The binder covers a surface made of a helix, nearby strands and loops, and part of a second helix on the target, a DUF1795 domain-containing protein from Flavobacterium. The structures and binding outcomes described here are all computed, and none comes from an experiment.

Target sequence: MVQRLIMKRGFQLLLFLLVVTSMQSQSYLDEYDQLFVKEAKIINYHRPDNYFYIRPVSSYFEIYPTIQQSQCNISMINGDNQIMITVAMIPYPKGNTRAQKYLIATEDLNRPHEKWLSSEMDTRLSKLIYIDAPHIKKMNANRGYLYNLKVRKNLYLGIYPRCKKLIVYKDNVGRVEILFFYKYGQDDIVKQEIEKTWGMLKFK

The starting design, a helical minibinder of 80 residues: MSKEASMLFQVIFNLGKKMTPEQKEKFSKKLIKFMKKKGVEEEDIPEKIEVNVEYLYLLSRIFEDDLEEIAEIAYDTLME

This is the structural model for those sequences.
């Protein structure tokens, strides 16, 4: 029993260390930050203090019903509490193709679809929180939502069993999805990190 | 994926959700023809493609440069 627990924790630590070793060169990752900002046509972005970039987490961990998280553009880990933030930017369709025009005409892409919220929200852990007006104004956005996601059991061998999703929309510009992955016992810490990082992005 | 590809994948996925089972079967057949057109070897093309989020995502990663074409195929299928 004790020997299994020790080996399981050691293996989990090893996997975590493998993930974080991608942080070997912060100058390389700082170049990635500049590239993201240069290519981000709809947001201004500032990396939060005490967060270090890692290779973008593979979106395969969200394959079933949370595919929208599969669009991770950047990933970073807090140096102290190891909370992981992923950011995905999804522009509003602006092309002239029939498919894009049809979707815009038949769906409200400026807010989450209710069936998506009900299918992915972990109601055991949170209610749906509507982001208040001061925070929305700070982000130059129209609306935002915060809630816990159902997290797949075997993702990172359970290293991150909990995730809060922050979605922020600007009408006809796009949305940004920010995921805060955290461990059991970090519920208060993750709330503090969300508040500290509230200004990390702002719609243009 | 790029930001443009991510947006186009979402277009394809949302159009697929609007399809009836019959339309999904037609879309699958058109996707097989699309793969043949792109030079995918016959042995690598499945006989049936599931129209679901997992497969559409994988297809979008493989054909990232062709997502506008795939989205138009989805639209054509939906309007039939």
């Amino acid at each position: 029993m004790v020997q299994r627990l020790i080996m399981k924790r050691g293996f989990q630590l090893l996997l975590f260390l493998l993930v974080v070793t991608s942080m070997q060169s912060q100058s390389y990752l700082d170049e990635y930050d500049q590239l993201f900002v240069k290519e981000a046509k709809i947001i201004n972005y500032h990396r939060p203090d005490n967060y270090f970039y890692i290779r973008p987490v593979s979106s395969y961990f969200e394959i079933y019903p949370t595919i929208q998280q599969s669009q991770c553009n950047i990933s970073m880990i807090n140096g102290d509490n190891q909370i992981m933030i992923t950011v995905a930017m999804i522009p509003y369709p602006k092309g002239n193709t029939r498919a894009q025009k049809y979707l815009i005409a038949t769906e409200d892409l400026n807010r989450p679809h209710e069936k998506w919220l009900s299918s992915e929200m972990d109601t055991r852990l949170s209610k749906l929180i509507y982001i208040d007006a001061p925070h929305i104004k700070k982000m130059n956005a129209n609306r935002g939502y915060l809630y816990n996601l159902k997290v797949r059991k075997n993702l990172y061998l359970g290293i991150y069993p909990r995730c809060k999703k922050l979605i922020v929309y600007k009408d006809n510009v796009g949305r940004v999805e920010i995921l805060f992955f955290y461990k059991y016992g970090q519920d208060d810490i993750v709330k503090q990190e969300i508040e500290k990082t509230w200004g990390m992005l702002k719609f243009k | 994926m790029s930001k443009e590809a991510s947006m186009l994948f979402q277009v394809i996925f949302n159009l697929g959700k609007k399809m009836t089972p019959e339309q999904k079967e037609k879309f699958s057949k058109k996707l097989i023809k699309f793969m043949k057109k792109k030079g995918v070897e016959e042995e690598d093309i499945p006989e049936k493609i599931e129209v679901n989020v997992e497969y559409l995502y994988l297809l979008s990663r493989i054909f990232e440069d062709d997502l506008e074409e795939i989205a138009e195929i989805a639209y054509d299928t939906l309007m039939e």

Each step edits the running best, which at first is the starting design.

Q: Binder E72, in helix 4, forms a salt bridge with target R98 and hydrogen-bonds to the backbone of R98 and A99. Would E72Y make predicted binding worse or better?

A: Worse. The variant cannot be placed reliably on the target. Tyrosine probably cannot replace a carboxylate that suits both the backbone and the arginine.

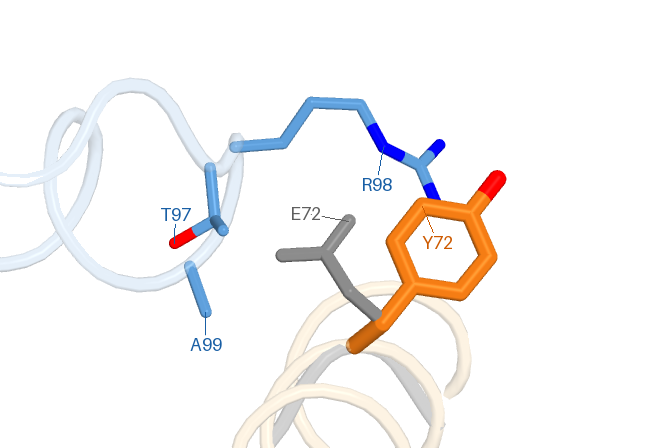
E72Y beside target T97, R98 and A99, with the old side chain gray, the new one orange and target residues blue. Throughout, dashed lines are the polar contacts of just the one model drawn; the text follows the consensus of the predictions, so the two can differ.

Q: Binder L8, in helix 1, grazes target Q100, while E72 holds target R98 and A99. Is L8K with E72H a predicted gain or loss?

A: Seemingly a loss, with no dependable binding position. Mostly neutral histidine likely gives up the salt bridge, though the new lysine may also contribute.

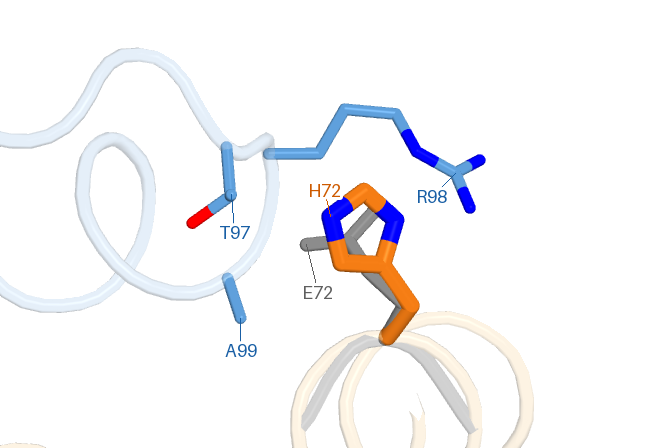
E72H beside target T97, R98 and A99.

Q: Binder S6, in helix 1, hydrogen-bonds through its backbone to target Q71, and E54, in helix 3, brushes target Y64. Compared with the running best, does S6K with E54S improve modelled binding?

A: No, it declines, and the arrangement is uncertain. A long, charged lysine may fit poorly at position 6, but this step does not separate the edits.

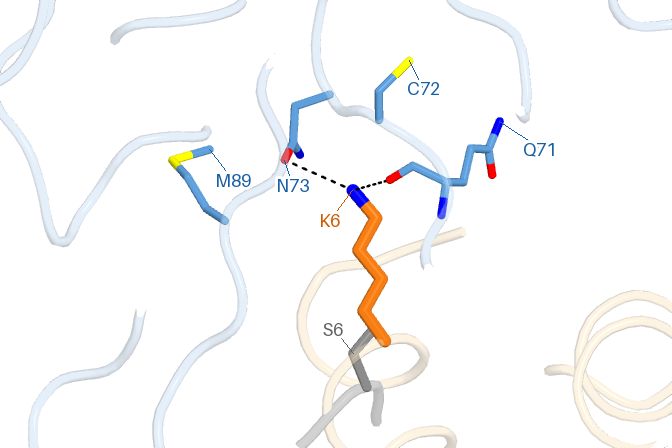
S6K near target Q71, C72, N73 and M89.

Q: Binder M7, in helix 1, nestles against target P91, P93 and Q100, and E72 pairs with target R98. True or false: M7L with E72Q would boost predicted affinity?

A: False; predicted affinity goes down, and no clear placement emerges. Glutamine keeps glutamate's shape without its charge, and leucine branches where methionine is slender. Either difference could matter.

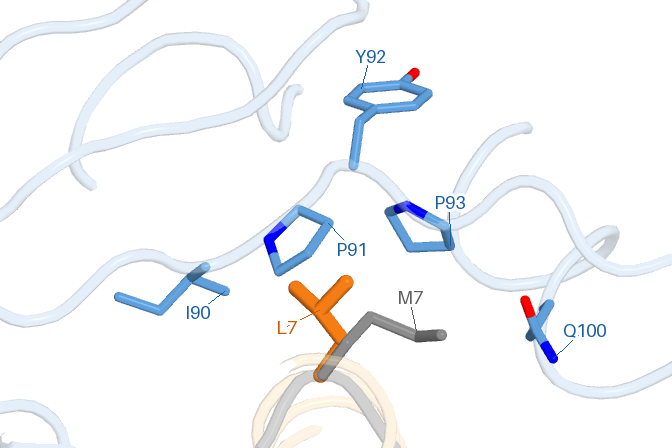
M7L among target P91, Y92, P93 and Q100.

Q: Near E72 and its salt bridge, binder Y75 lies against target R98, A99 and Y102. Would E72D with Y75F be expected to make binding worse or better?

A: Worse, and the new contacts are unresolved. Aspartate keeps the charge but may fall short of its partners, or the tyrosine hydroxyl may be missed.

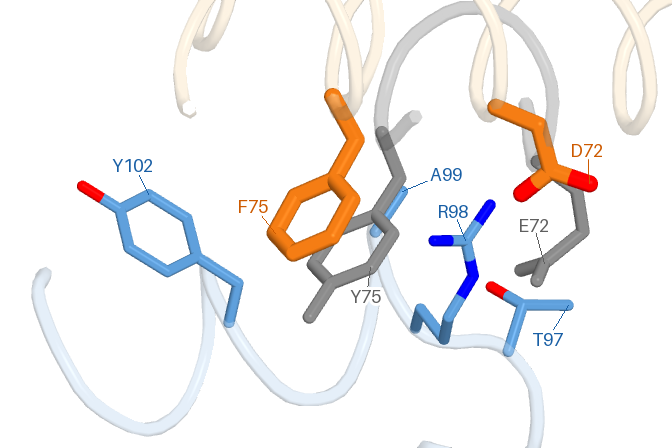
Y75F and E72D beside target T97, R98, A99 and Y102.

Q: Binder K18, in helix 1, rests against target Y102 and forms a salt bridge with target E107. Is K18S a gain or a loss for computed binding?

A: Apparently a loss, leaving the binder's position in doubt. Serine is presumably too short to reach the ring, and it offers the glutamate no positive charge.

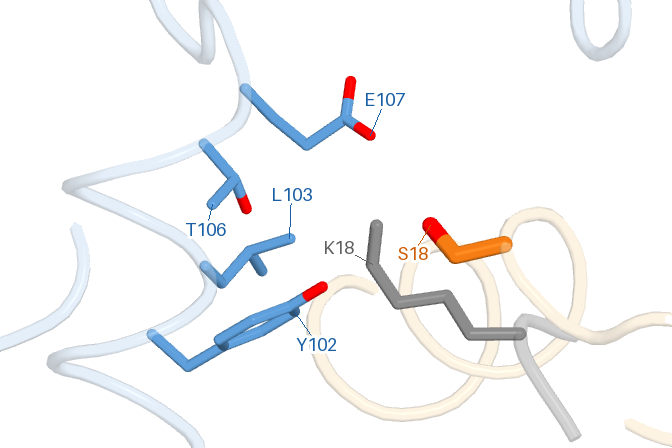
K18S near target Y102, L103, T106 and E107.

Q: Binder S6 meets target Q71, and L15, farther along helix 1, touches target A99 and Y102. Does S6Q with L15F improve predicted binding over the running best?

A: No, it declines, without a trustworthy model of the complex. Both side chains grow, so crowding at either site is plausible.

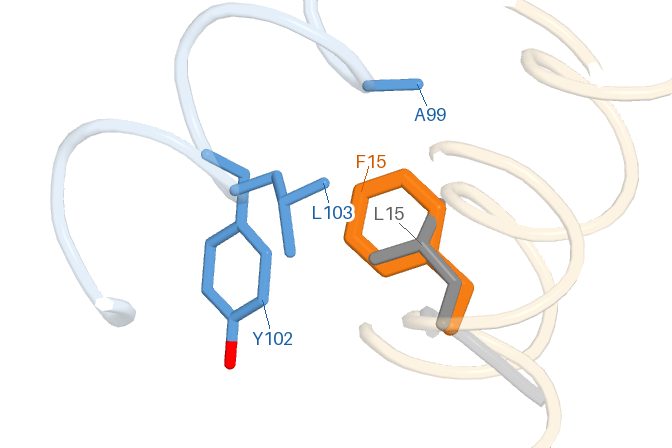
L15F beside target A99, Y102 and L103.

Q: Binder L15 still sits against target A99 and Y102. True or false: L15M alone would raise modelled affinity?

A: False; modelled affinity falls, and the placement is unreliable. Methionine is also hydrophobic, which suggests that leucine's compact, branched shape matters here.

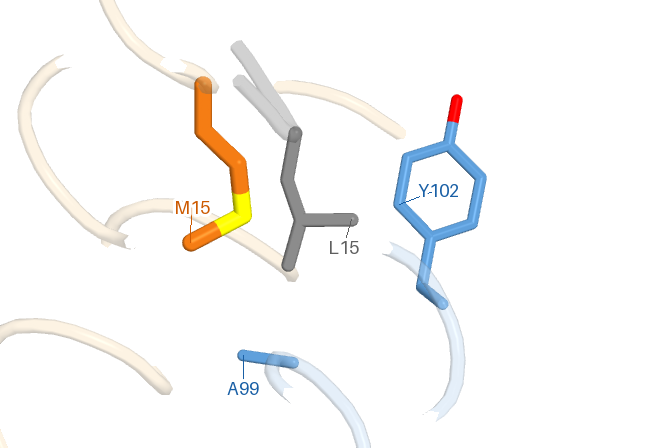
L15M beside target A99 and Y102.

Q: Binder S6 bonds to target Q71 only through its backbone. Would S6N make predicted binding worse or better?

A: Better, and S6N is carried forward. N6 hydrogen-bonds to the backbone of target M89, the binder shifts, and E72 gains a hydrogen bond to target T97. Asparagine's short amide seems to have a suitable reach for this strand.

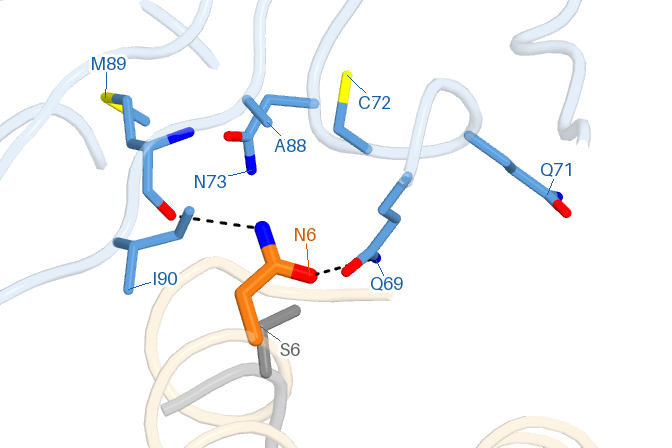
S6N among target Q71, N73, M89 and I90.

Q: In helix 1, binder E4 has no lasting contact with the target, while N14 touches target L103. Is E4Y with N14T a gain or a loss for predicted binding?

A: Seemingly a large gain, and both edits join the running best. Y4 lies against target K94, and T14 touches target E107 as well as L103. Binder N6, F9 and Y57 pick up target I90, Q69 and S58 respectively, while binder K3 loses M89, P91 and its hydrogen bond to E39. A ring along the lysine's carbon chain and threonine's methyl beside the leucine may each help, but neither can be credited alone.

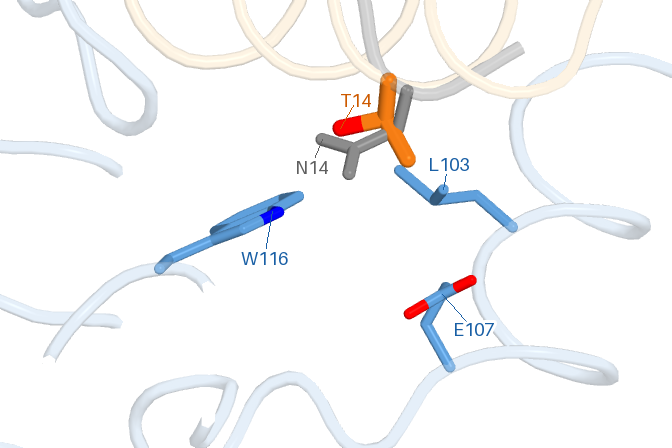
N14T near target L103, E107 and W116.

Q: Binder Y75 and L78, in helix 4, both touch target Y102, and Y75 also covers target R98 and A99. Does Y75Q with L78W improve computed binding over the running best?

A: No, it declines sharply, and the binder finds no convincing position. Glutamine removes an aromatic face and tryptophan adds bulk, so either could spoil the fit around target Y102.

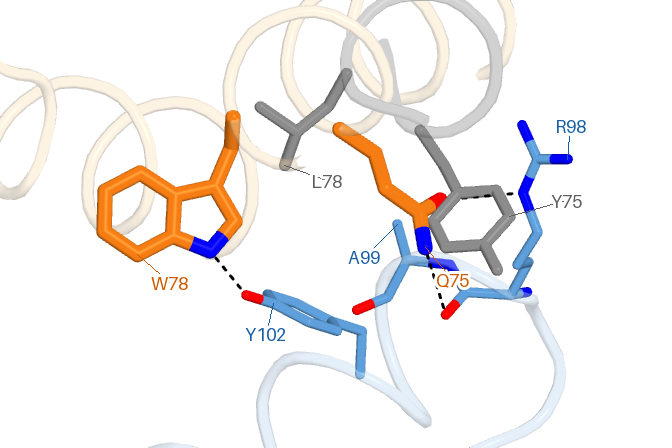
Y75Q and L78W beside target R98, A99 and Y102.

Q: Binder N6 now hydrogen-bonds to target N73 and the backbone of Q71 and M89. Binder Y57, in helix 3, touches target S58, Y60, F61 and Q71. True or false: N6I with Y57Q would boost predicted affinity?

A: False; predicted affinity drops. I6 touches target Q71, C72 and I90 without those hydrogen bonds, and Q57 trades the ring's contacts for a hydrogen bond to target S70. Binder V53 and R61 also lose contacts. Either the missing amide or the missing ring could be responsible.

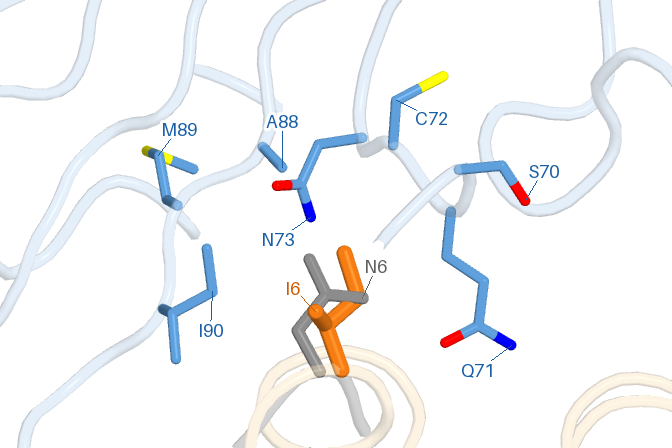
N6I among target Q71, C72, N73, M89 and I90.

Q: Binder M7 fits against target P91, P93 and Q100, and M79, in helix 4, meets target Y102. Would M7Q with M79Y make modelled binding worse or better?

A: Far worse, with no reliable contacts to inspect. A polar amide likely suits the nonpolar proline rings poorly, although the bulkier tyrosine may share the blame.

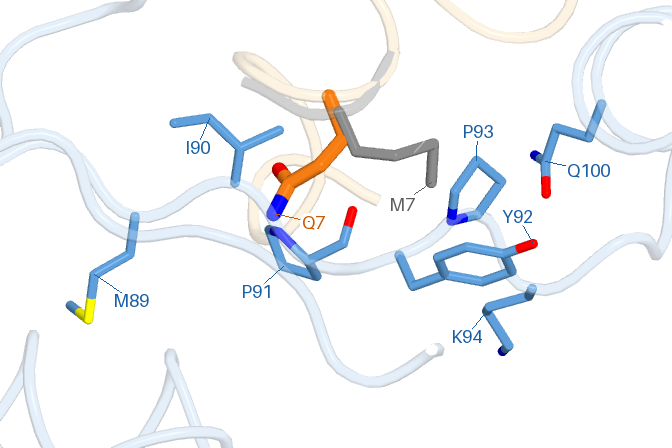
M7Q among target P91, Y92, P93 and Q100.

Q: Binder E54 now only skims target F61. Is E54S alone a predicted gain or loss?

A: Seemingly neither; it is a wash, and the running best keeps E54. S54 merely brushes target Y60, so this side chain appears to matter little. That casts suspicion on S6K in the earlier pairing, though the surrounding design has since changed.

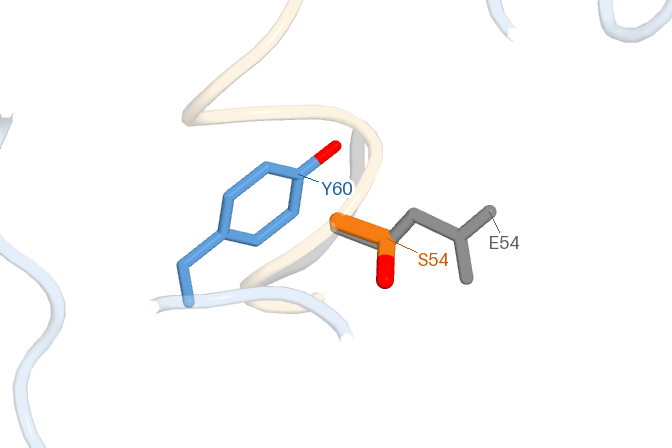
E54S near target Y60.

Q: In helix 1, binder K3 touches target E39 but sits near the like charge of target K41, and F13 rests on target I67. Does K3V with F13K improve predicted binding over the running best?

A: Yes, it improves, and both edits are kept. The binder shifts, and V3 settles among target F36, E39, A40, M89 and P91, its backbone hydrogen-bonding to E39. Binder M1 gains a backbone hydrogen bond to target N73. K13 gives up I67 and lies near the positive target R175, so the contacts hint that valine is the helpful edit, without isolating it.

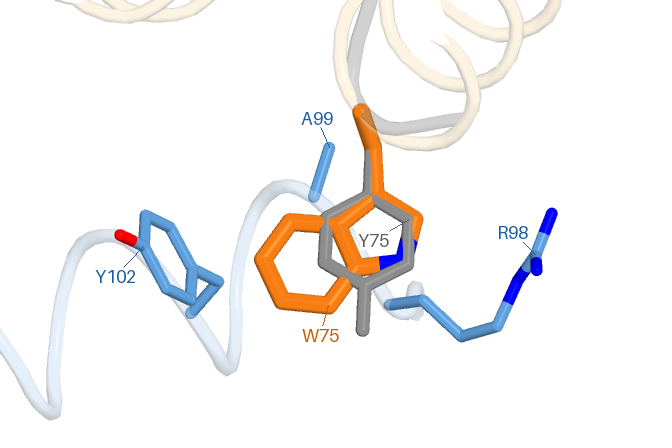
Y75W beside target R98, A99 and Y102.

I need to put one step back in its place: the Y75W step comes just before K3V with F13K, and is compared with the running best that still carries K3 and F13.

Q: Binder Y75 covers target R98, A99 and Y102. Does Y75W improve predicted binding over that running best?

A: No, it declines steeply, and the placement is uncertain. Tryptophan is aromatic too, so the site seems to favor tyrosine's particular size and shape.

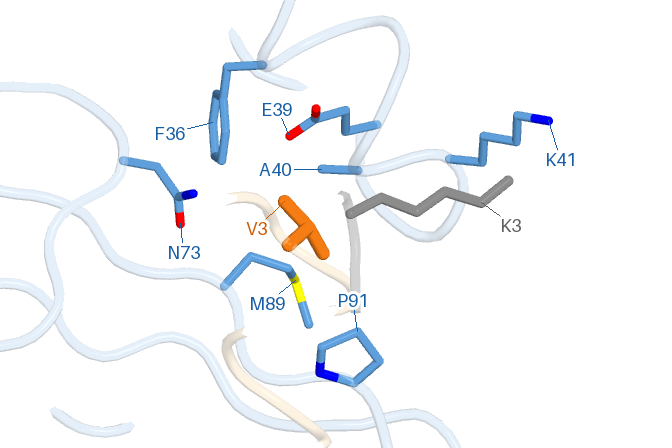
K3V among target F36, E39, A40, K41, M89 and P91.

Q: In the running best, now carrying V3 and K13, binder M7 still meets target P91, P93 and Q100. Would M7Y make computed binding worse or better?

A: Far worse, and no credible complex emerges. A broad, rigid ring probably cannot follow the contour that flexible methionine fits.

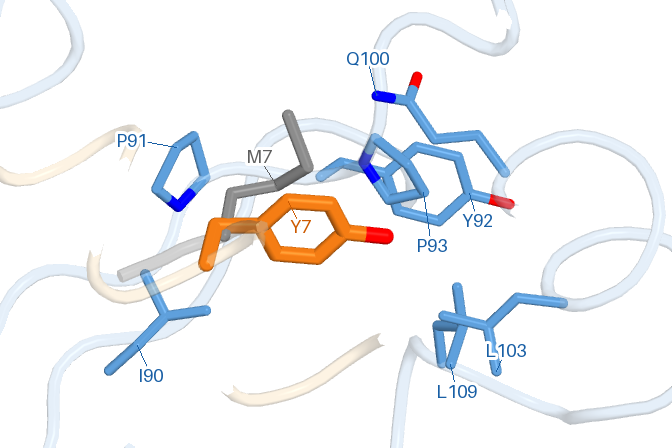
M7Y among target P91, P93, Q100, L103 and L109.

Q: Binder V3 sits among target F36, E39, A40, M89 and P91. Is V3K a gain or a loss for predicted binding?

A: Seemingly a loss, so V3 stays. The binder shifts and K3 touches only target E39. Binder M1 loses its bond to target N73, although K17 gains one to target Q68. With K13 unchanged, this isolates valine's advantage, which likely comes from fitting a mostly nonpolar patch.

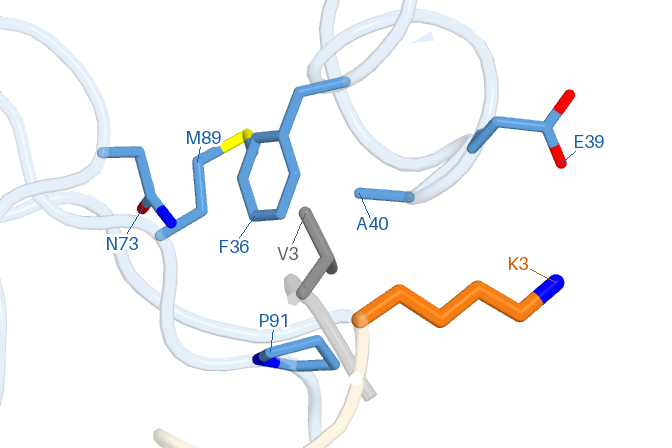
V3K among target F36, E39, A40, M89 and P91.

The overall best carries K3V, E4Y, S6N, F13K and N14T, and is predicted to bind far better than the start: MSVYANMLFQVIKTLGKKMTPEQKEKFSKKLIKFMKKKGVEEEDIPEKIEVNVEYLYLLSRIFEDDLEEIAEIAYDTLME

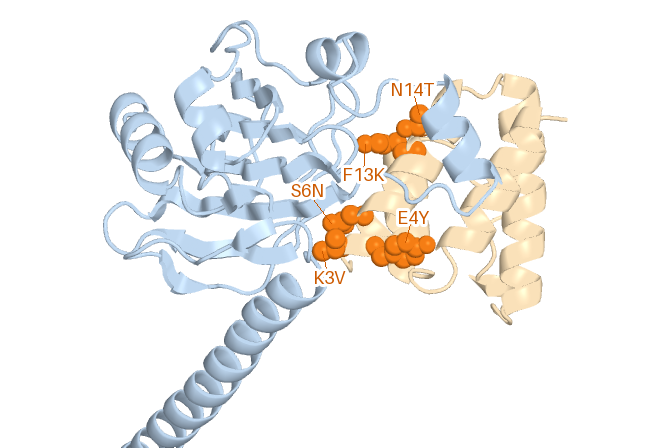
The final complex, with the target pale blue, the binder pale orange and side chains that differ from the start as orange spheres.

Along binder helix 1, the predictions favor a small hydrophobic residue at 3 for the patch around target F36 and M89, asparagine at 6 for hydrogen bonds to target Q71, N73 and M89, and flexible methionine at 7 against the prolines. They also favor leucine at 15 and lysine at 18, which pairs with target E107. Binder Y4 and T14 are supported only as a pair, and K13 has no demonstrated benefit of its own.

In helix 4, they favor glutamate at 72 for target R98 and the adjoining backbone, and tyrosine at 75 against target Y102. Binder Y57, L78 and M79 seem worth keeping, though none is edited alone, while position 54 tolerates serine. The predictions argue against lysine at 3, bulky rings at 7 or 72, tryptophan at 75, and giving up the salt bridges at 18 and 72.